Interviewer: The target is the EKC/KEOPS complex subunit cgi121 from Schizosaccharomyces pombe: MILPLFPETQVHVFVYENVSNCAAIHEQLISQNPIYDYAFLDAATILYKKQVYSAIIRALEDRRDEQMKTKTIHSEVILSLSPKTEISSAFRQFSMTKKSKNIVVVKIDSKLTEEEEFERLDKLVEGNRVEFSDEELQKLIDFKVLKKNYKLDPSTLENPLASILSSIALRGYS

The starting nanobody, numbered sequentially rather than by an antibody scheme, is: DVQLVESGGGLVQAGGSLRLSCAASGFTFNAYAMYWGRQAPGKGREWVSGILWRGKLTLYASSVKGRFTISRDNAKNTLYLQMNNLKPEDTALYYCAAGTWQFSTDFSDYEYWGQGTQVTVSS

Predicted starting complex, target first:
């Protein structure tokens, strides 16, 4: 997928359910293994496609403006999901952990087609790929986690999308 | 109650300039990408320009690039289009639109629309 504002940047997003090897993936990420150069997100924190794309666009904008706060574009996507500026809390709240069961995986600057990138990723992730869609994401979300991460109250839970997207867009500027 | 209200249209001679404004209310303006579109009489809608949340990243249709400049003032909740070196083929109803987060040139992705302001360029 190519975003209109970033015509030379190819992006792929994958969703896996029932992942059995999150602990092994987590170890490889800590070891900074370059084969695992993706953003691995806990699907329990992701309700909308627009949530993921908003974080991607924010990260790419910050890279272009030379305002990235993390070392890689993939870690910057994880930070960009957070309403707060602190790096460690963003990772704690949104990253895949050893205990995660469902994940969202983002590849930025891919040189591969979606199908080729999937074939690489599928060798690393032991789980079932599902469509990157709001319908599938709704099955995997934990609303208690979502409410906590974005400080949603009962009135905003009726239409949380605008509140979440504003949090991503406005981080550090409100 | 979301409102997008365009102004600044009018009649102008070819080669002239106009500056359009779009006043926004009823939503969190600085969390939205903003756009200009236009529709000439008897023709379909044409995408003109777009601008991301903070105003630093912009995109233009090839027909207007170099002549038109999109900008935004997030403190005033206002979108602008500076149109220079106007040509008769720029004659159209100009309208602003808002889409969330995702920058898109596809009109079906936009949430809110203004009513438009007429620009007429005489030869």
């Amino acid at each position: 997928m190519i975003l209109p504002l970033f015509p030379e940047t190819q992006v792929h997003v994958f969703v896996y359910e029932n992942v059995s090897n999150c602990a092994a993936i987590h170890e490889q990420l800590i070891s900074q293994n370059p084969i695992y150069d993706y953003a691995f997100l806990d699907a329990a924190t992701i309700l909308y496609k627009k949530q993921v794309y908003s974080a991607i666009i924010r990260a790419l904008e910050d890279r272009r403006d030379e305002q990235m706060k993390t070392k890689t574009i993939h870690s910057e996507v994880i930070l960009s999901l957070s309403p707060k500026t602190e790096i460690s809390s963003a990772f704690r709240q949104f990253s895949m952990t050893k205990k995660s069961k469902n994940i969202v995986v983002v590849k930025i600057d891919s040189k591969l087609t979606e199908e080729e990138e999937f074939e690489r990723l599928d060798k690393l992730v032991e789980g079932n790929r599902v469509e990157f869609s709001d319908e599938e994401l709704q099955k995997l979300i934990d609303f208690k986690v979502l409410k906590k991460n974005y400080k949603l109250d009962p009135s905003t839970l009726e239409n949380p999308l605008a509140s979440i997207l504003s949090s991503i867009a406005l981080r550090g500027y409100s | 109650d979301v409102q997008l209200v365009e102004s600044g249209g009018g009649l102008v001679q070819a080669g002239g300039s106009l500056r359009l404004s779009c006043a926004a209310s009823g939503f969190t303006f600085n969390a939205y990408a903003m756009y200009w579109g236009r529709q000439a009489p008897g023709k379909g809608r044409e995408w003109v320009s777009g601008i991301l949340w903070r105003g630093k990243l912009t995109l233009y249709a090839s027909s207007v690039k170099g002549r038109f400049t999109i900008s935004r003032d997030n403190a005033k909740n206002t979108l602008y289009l500076q149109m220079n070196n106007l040509k008769p083929e720029d004659t159209a109803l100009y309208y602003c639109a808002a889409g969330t987060w995702q920058f898109s040139t596809d009109f079906s992705d936009y949430e809110y629309w203004g009513q438009g302001t007429q620009v007429t360029v005489s030869s």

Designer: All structures and outcomes here are computed predictions, untested by experiment.

Interviewer: The first trial is A31S+W101Y. Is predicted binding stronger or weaker than at the start?

Designer: Weaker. In the binder's CDR1, serine at 31 touches target S166 just as alanine does. In CDR3, W101 rests against target K50 and L165, while tyrosine keeps K50 and trades L165 for Y53. Binder W53 and L59 also lose contact with target R58 and P4, respectively. Neither edit can be blamed alone. The start remains the reference, meaning the best design so far.

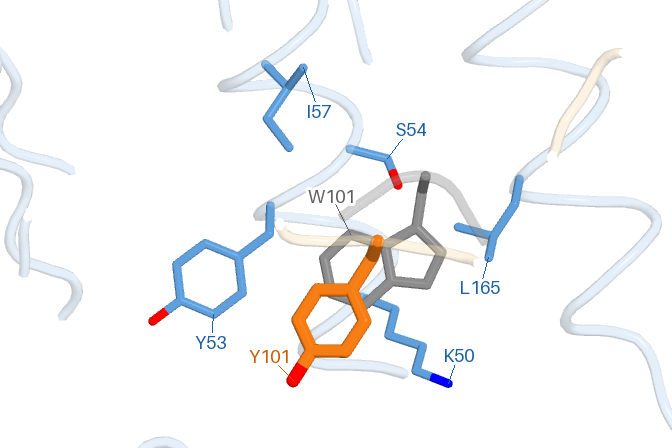
W101Y near target K50, Y53 and L165, with the old side chain gray, the new one orange and target residues blue. Dashes in these pictures mark polar contacts in a single prediction; the text counts only contacts that most of the models share.

Interviewer: Is W101D better, worse or the same as the reference for binding?

Designer: About the same in the prediction, so it is not kept. Aspartate still touches target K50 but gives up L165, and binder W53 gains a hydrogen bond to target E61. A negative charge near lysine may offset the lost ring, though no salt bridge appears.

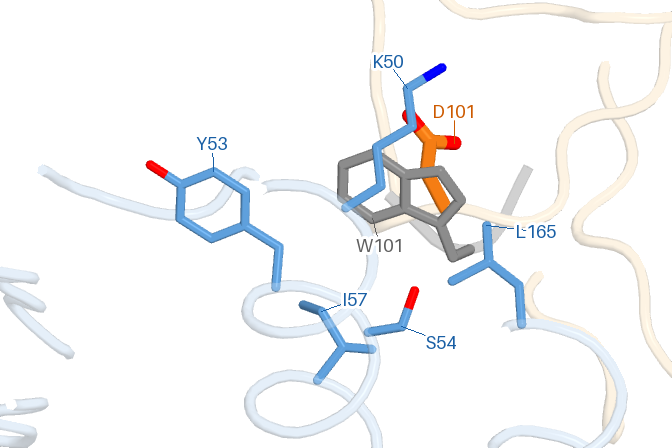
W101D beside target K50, Y53, S54, I57 and L165.

Interviewer: Does R54D make a stronger or weaker binder than the reference?

Designer: A far weaker one, as modelled. This CDR2 arginine forms salt bridges with target E61 and D62, hydrogen-bonds to the A169 backbone, and lies against Y173 and the like-charged R58. With aspartate, the binder cannot be placed reliably. An acid probably suits a spot beside the target's acidic side chains poorly, so R54 stays.

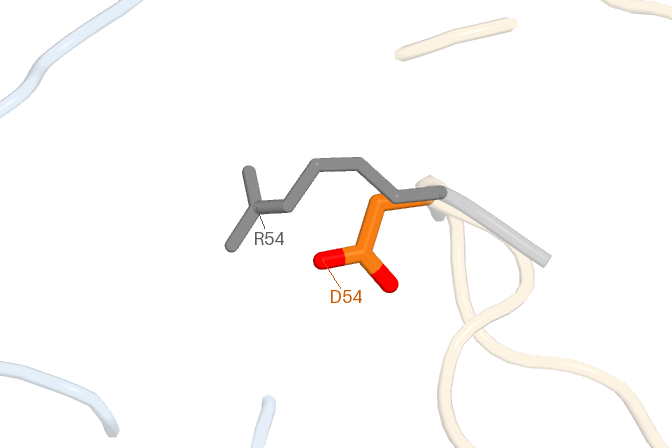
R54D, with the old binder laid onto the new pose.

Interviewer: Is L52T+W101F tolerated without loss of affinity?

Designer: Yes, and predicted affinity even improves. In CDR2, L52 touches target L5, I57 and E61, while the smaller threonine keeps only L5. Phenylalanine at 101 retains target K50 and L165 and adds Y53, S54 and I57, suggesting that a compact ring fits well between these helices. Elsewhere, binder D109 gains a salt bridge to target K50, and binder T100 reaches target A162. The credit cannot be divided between the edits, and both enter the reference.

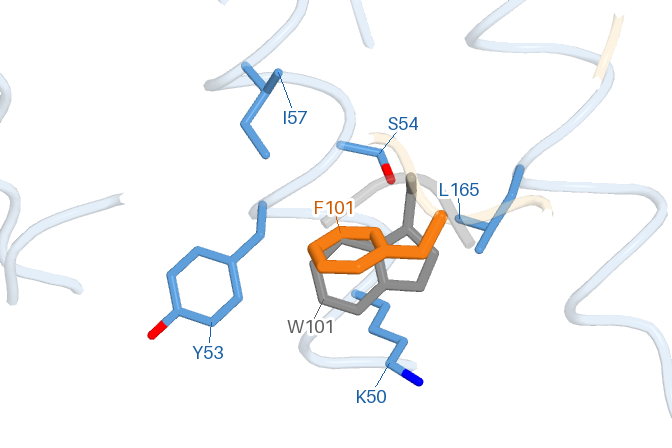
W101F among target K50, Y53, S54, I57 and L165.

Interviewer: Does T100F strengthen or weaken the complex?

Designer: It weakens the modelled complex greatly and is dropped. T100 in CDR3 sits against A162 and L165 on a target helix. With phenylalanine, no dependable binding arrangement emerges. The likely reason is that the ring needs more room than this spot offers.

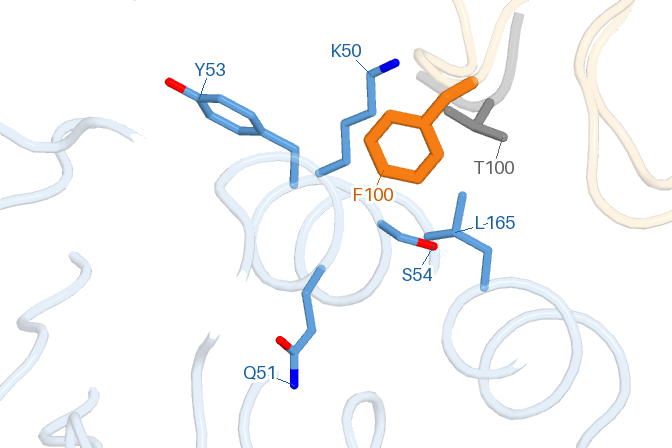
T100F near target K50, Q51, Y53, S54 and L165, with the old binder laid onto the new pose.

Interviewer: Suppose I'm deciding whether to order T52L+D109K. Does it bind better or worse than the reference?

Designer: Far worse by prediction, so the reference stands. Binder T52 touches target L5, and binder D109 pairs with target K50, but the variant's placement is too uncertain to read contacts from. Replacing a salt bridge with facing positive charges is a plausible cause, although the restored leucine may also contribute.

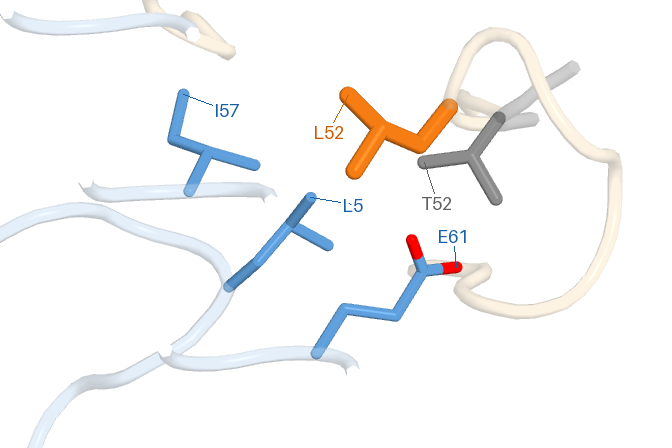
T52L beside target L5, I57 and E61.

Interviewer: Which word fits the binding of T100I, stronger or weaker?

Designer: Stronger, as computed, and it becomes the reference. Isoleucine keeps threonine's contacts with target A162 and L165 and extends to S166. It branches like threonine but is a little larger and nonpolar, so it may cover the helix better without phenylalanine's bulk.

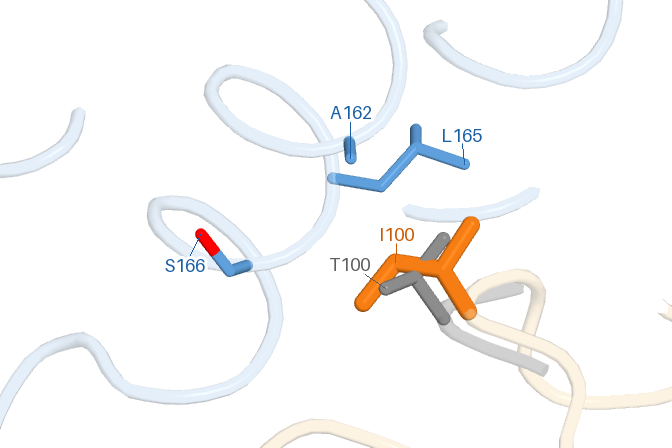
T100I beside target A162, L165 and S166.

Interviewer: How does L57G compare with the reference: better, worse or the same?

Designer: Predicted binding is worse, so the edit is set aside. L57 in CDR2 lies against target L5, F6 and R64, whereas glycine only grazes L5, E61 and R64. Binder K56 loses its salt bridge to target D65, and binder R54 loses hold of target Y173. New hydrogen bonds, including one from binder T52 to target E61, apparently do not compensate.

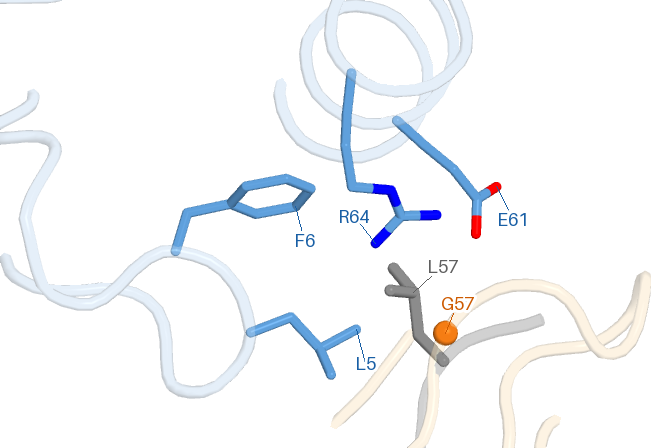
L57G near target L5, F6, E61 and R64.

Interviewer: Is the W53V variant a stronger or weaker binder?

Designer: It is predicted to be weaker, so W53 stays. This CDR2 tryptophan spans target A169, L170 and Y173, while valine scarcely reaches A169. Binder L57 also loses target F6, and binder I100 loses target A162. Valine is hydrophobic too, but seems too short to cover this patch.

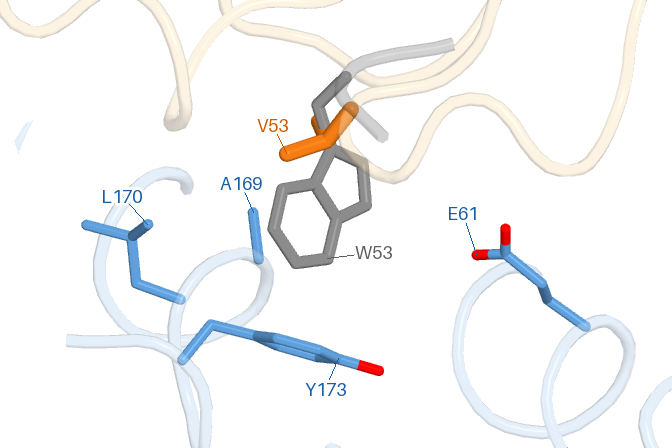
W53V near target E61, A169, L170 and Y173.

Interviewer: Can the binder take L57S without losing affinity?

Designer: Yes, expected affinity rises, and the edit joins the reference. Serine gives up leucine's contact with target F6, keeps L5, and hydrogen-bonds to E61 and R64. Binder T52 and K56 gain hydrogen bonds to target E61 and Q67, respectively, but those also appear with glycine. That points to serine's own bonds to this charged stretch of helix as the likely advantage.

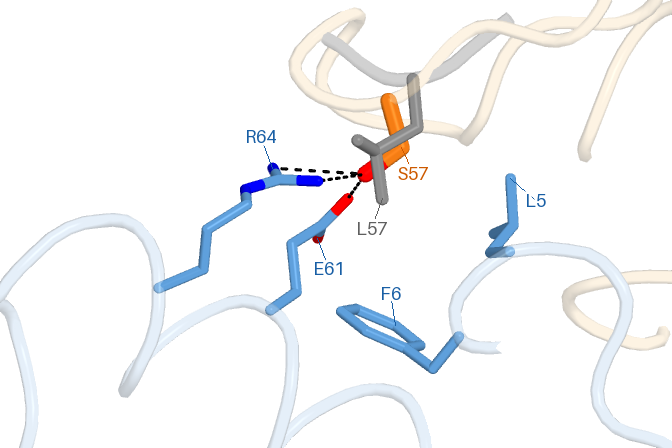
L57S near target L5, F6, E61 and R64.

Interviewer: Does Q102S strengthen the complex or weaken it?

Designer: Neither in the prediction, and the reference is unchanged. Q102 in CDR3 only brushes target S54 and I57. Serine touches target K50, and its backbone hydrogen-bonds to target S54. Meanwhile binder F101 loses target K50 and binder I100 loses target S166, so gains and losses may cancel.

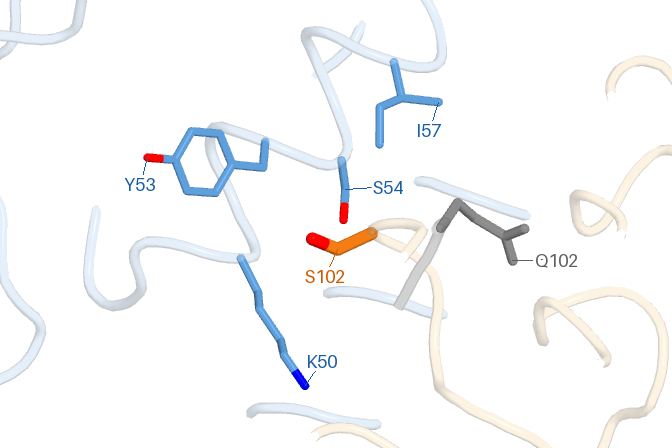
Q102S beside target K50, Y53, S54 and I57.

Interviewer: If I order F103S, should I expect better or worse binding?

Designer: Predicted binding is far worse, so F103 stays. Both side chains at this CDR3 position touch target L5, and the shifts elsewhere, including a lost hydrogen bond from binder K56 to target Q67, do not explain so large a drop. The ring may bury nonpolar surface that serine cannot.

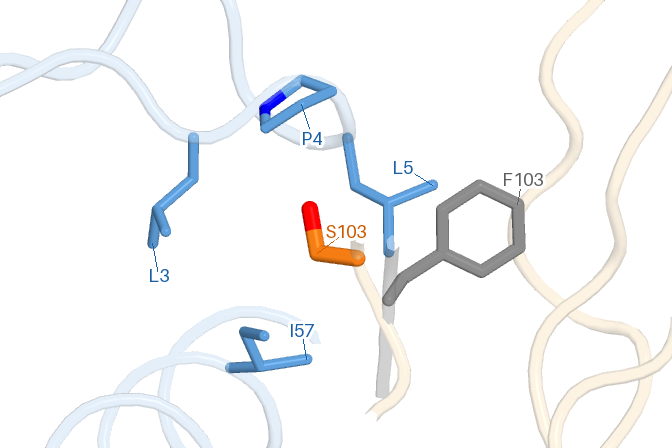
F103S near target L3, P4, L5 and I57.

Interviewer: For Q102A, is binding stronger or weaker?

Designer: Far stronger, as modelled, making this the reference. Where glutamine hardly meets target S54 and I57, alanine settles against both, and its backbone hydrogen-bonds to S54. Serine makes that bond too without a net benefit, so the close fit of a small nonpolar side chain is the likelier explanation.

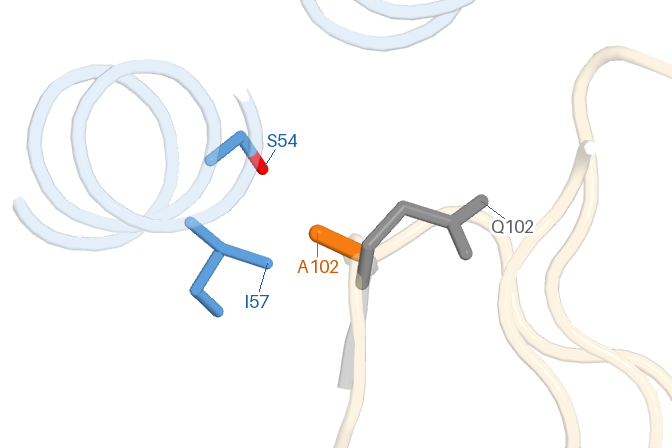
Q102A beside target S54 and I57.

Interviewer: Is I100T better, worse or the same as the reference?

Designer: About the same for predicted binding, so I100 is retained. Both side chains touch target A162 and L165, and the variant adds contacts from binder T28 to target L170 and binder R54 to target R58. Isoleucine no longer reaches target S166 in this reference, which may be why its earlier advantage fades.

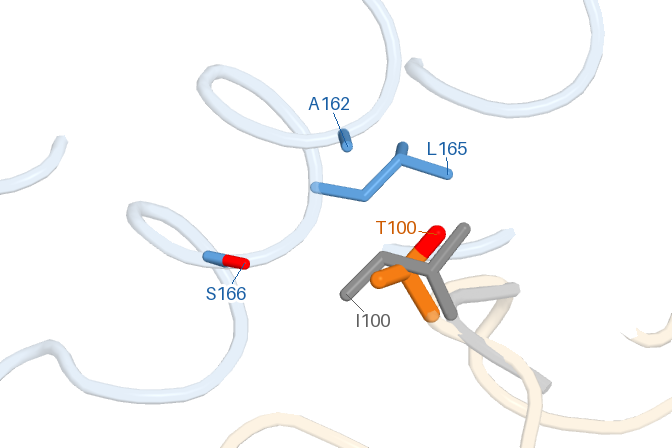
I100T beside target A162, L165 and S166.

Interviewer: Which design comes out best overall?

Designer: The one carrying L52T+L57S+T100I+W101F+Q102A, which has a confidently modelled interface and is predicted to bind far better than the start: DVQLVESGGGLVQAGGSLRLSCAASGFTFNAYAMYWGRQAPGKGREWVSGITWRGKSTLYASSVKGRFTISRDNAKNTLYLQMNNLKPEDTALYYCAAGIFAFSTDFSDYEYWGQGTQVTVSS

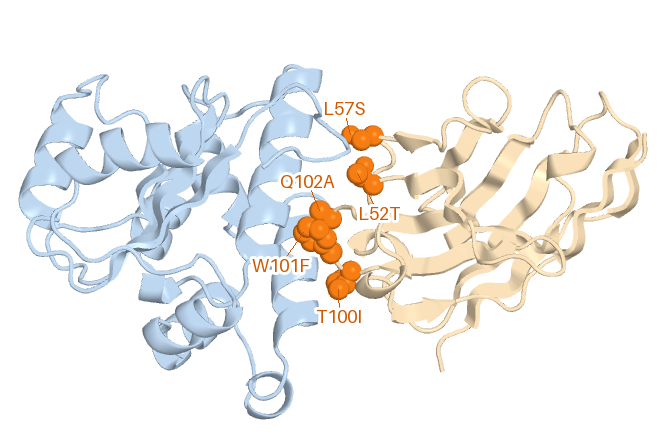
The whole final complex, with the target pale blue, the binder pale orange and side chains that differ from the start as orange spheres.

Interviewer: What does this target want from a binder?

Designer: In CDR3, the predictions favor nonpolar side chains of the right size: alanine at 102 against target S54 and I57, phenylalanine at 103 against target L5, and isoleucine at 100, where threonine can serve about as well. Phenylalanine at 101 is favored together with threonine at 52. Binder D109 pairs with target K50, though its contribution is never isolated.

In CDR2, they favor tryptophan at 53 near target A169, arginine at 54, and serine at 57 bonding to target E61 and R64, with binder K56 meeting target D62 and D65. They argue against aspartate at binder position 54, a bulky ring at 100, glycine at 57, and shrinking the aromatics at 53 or 103.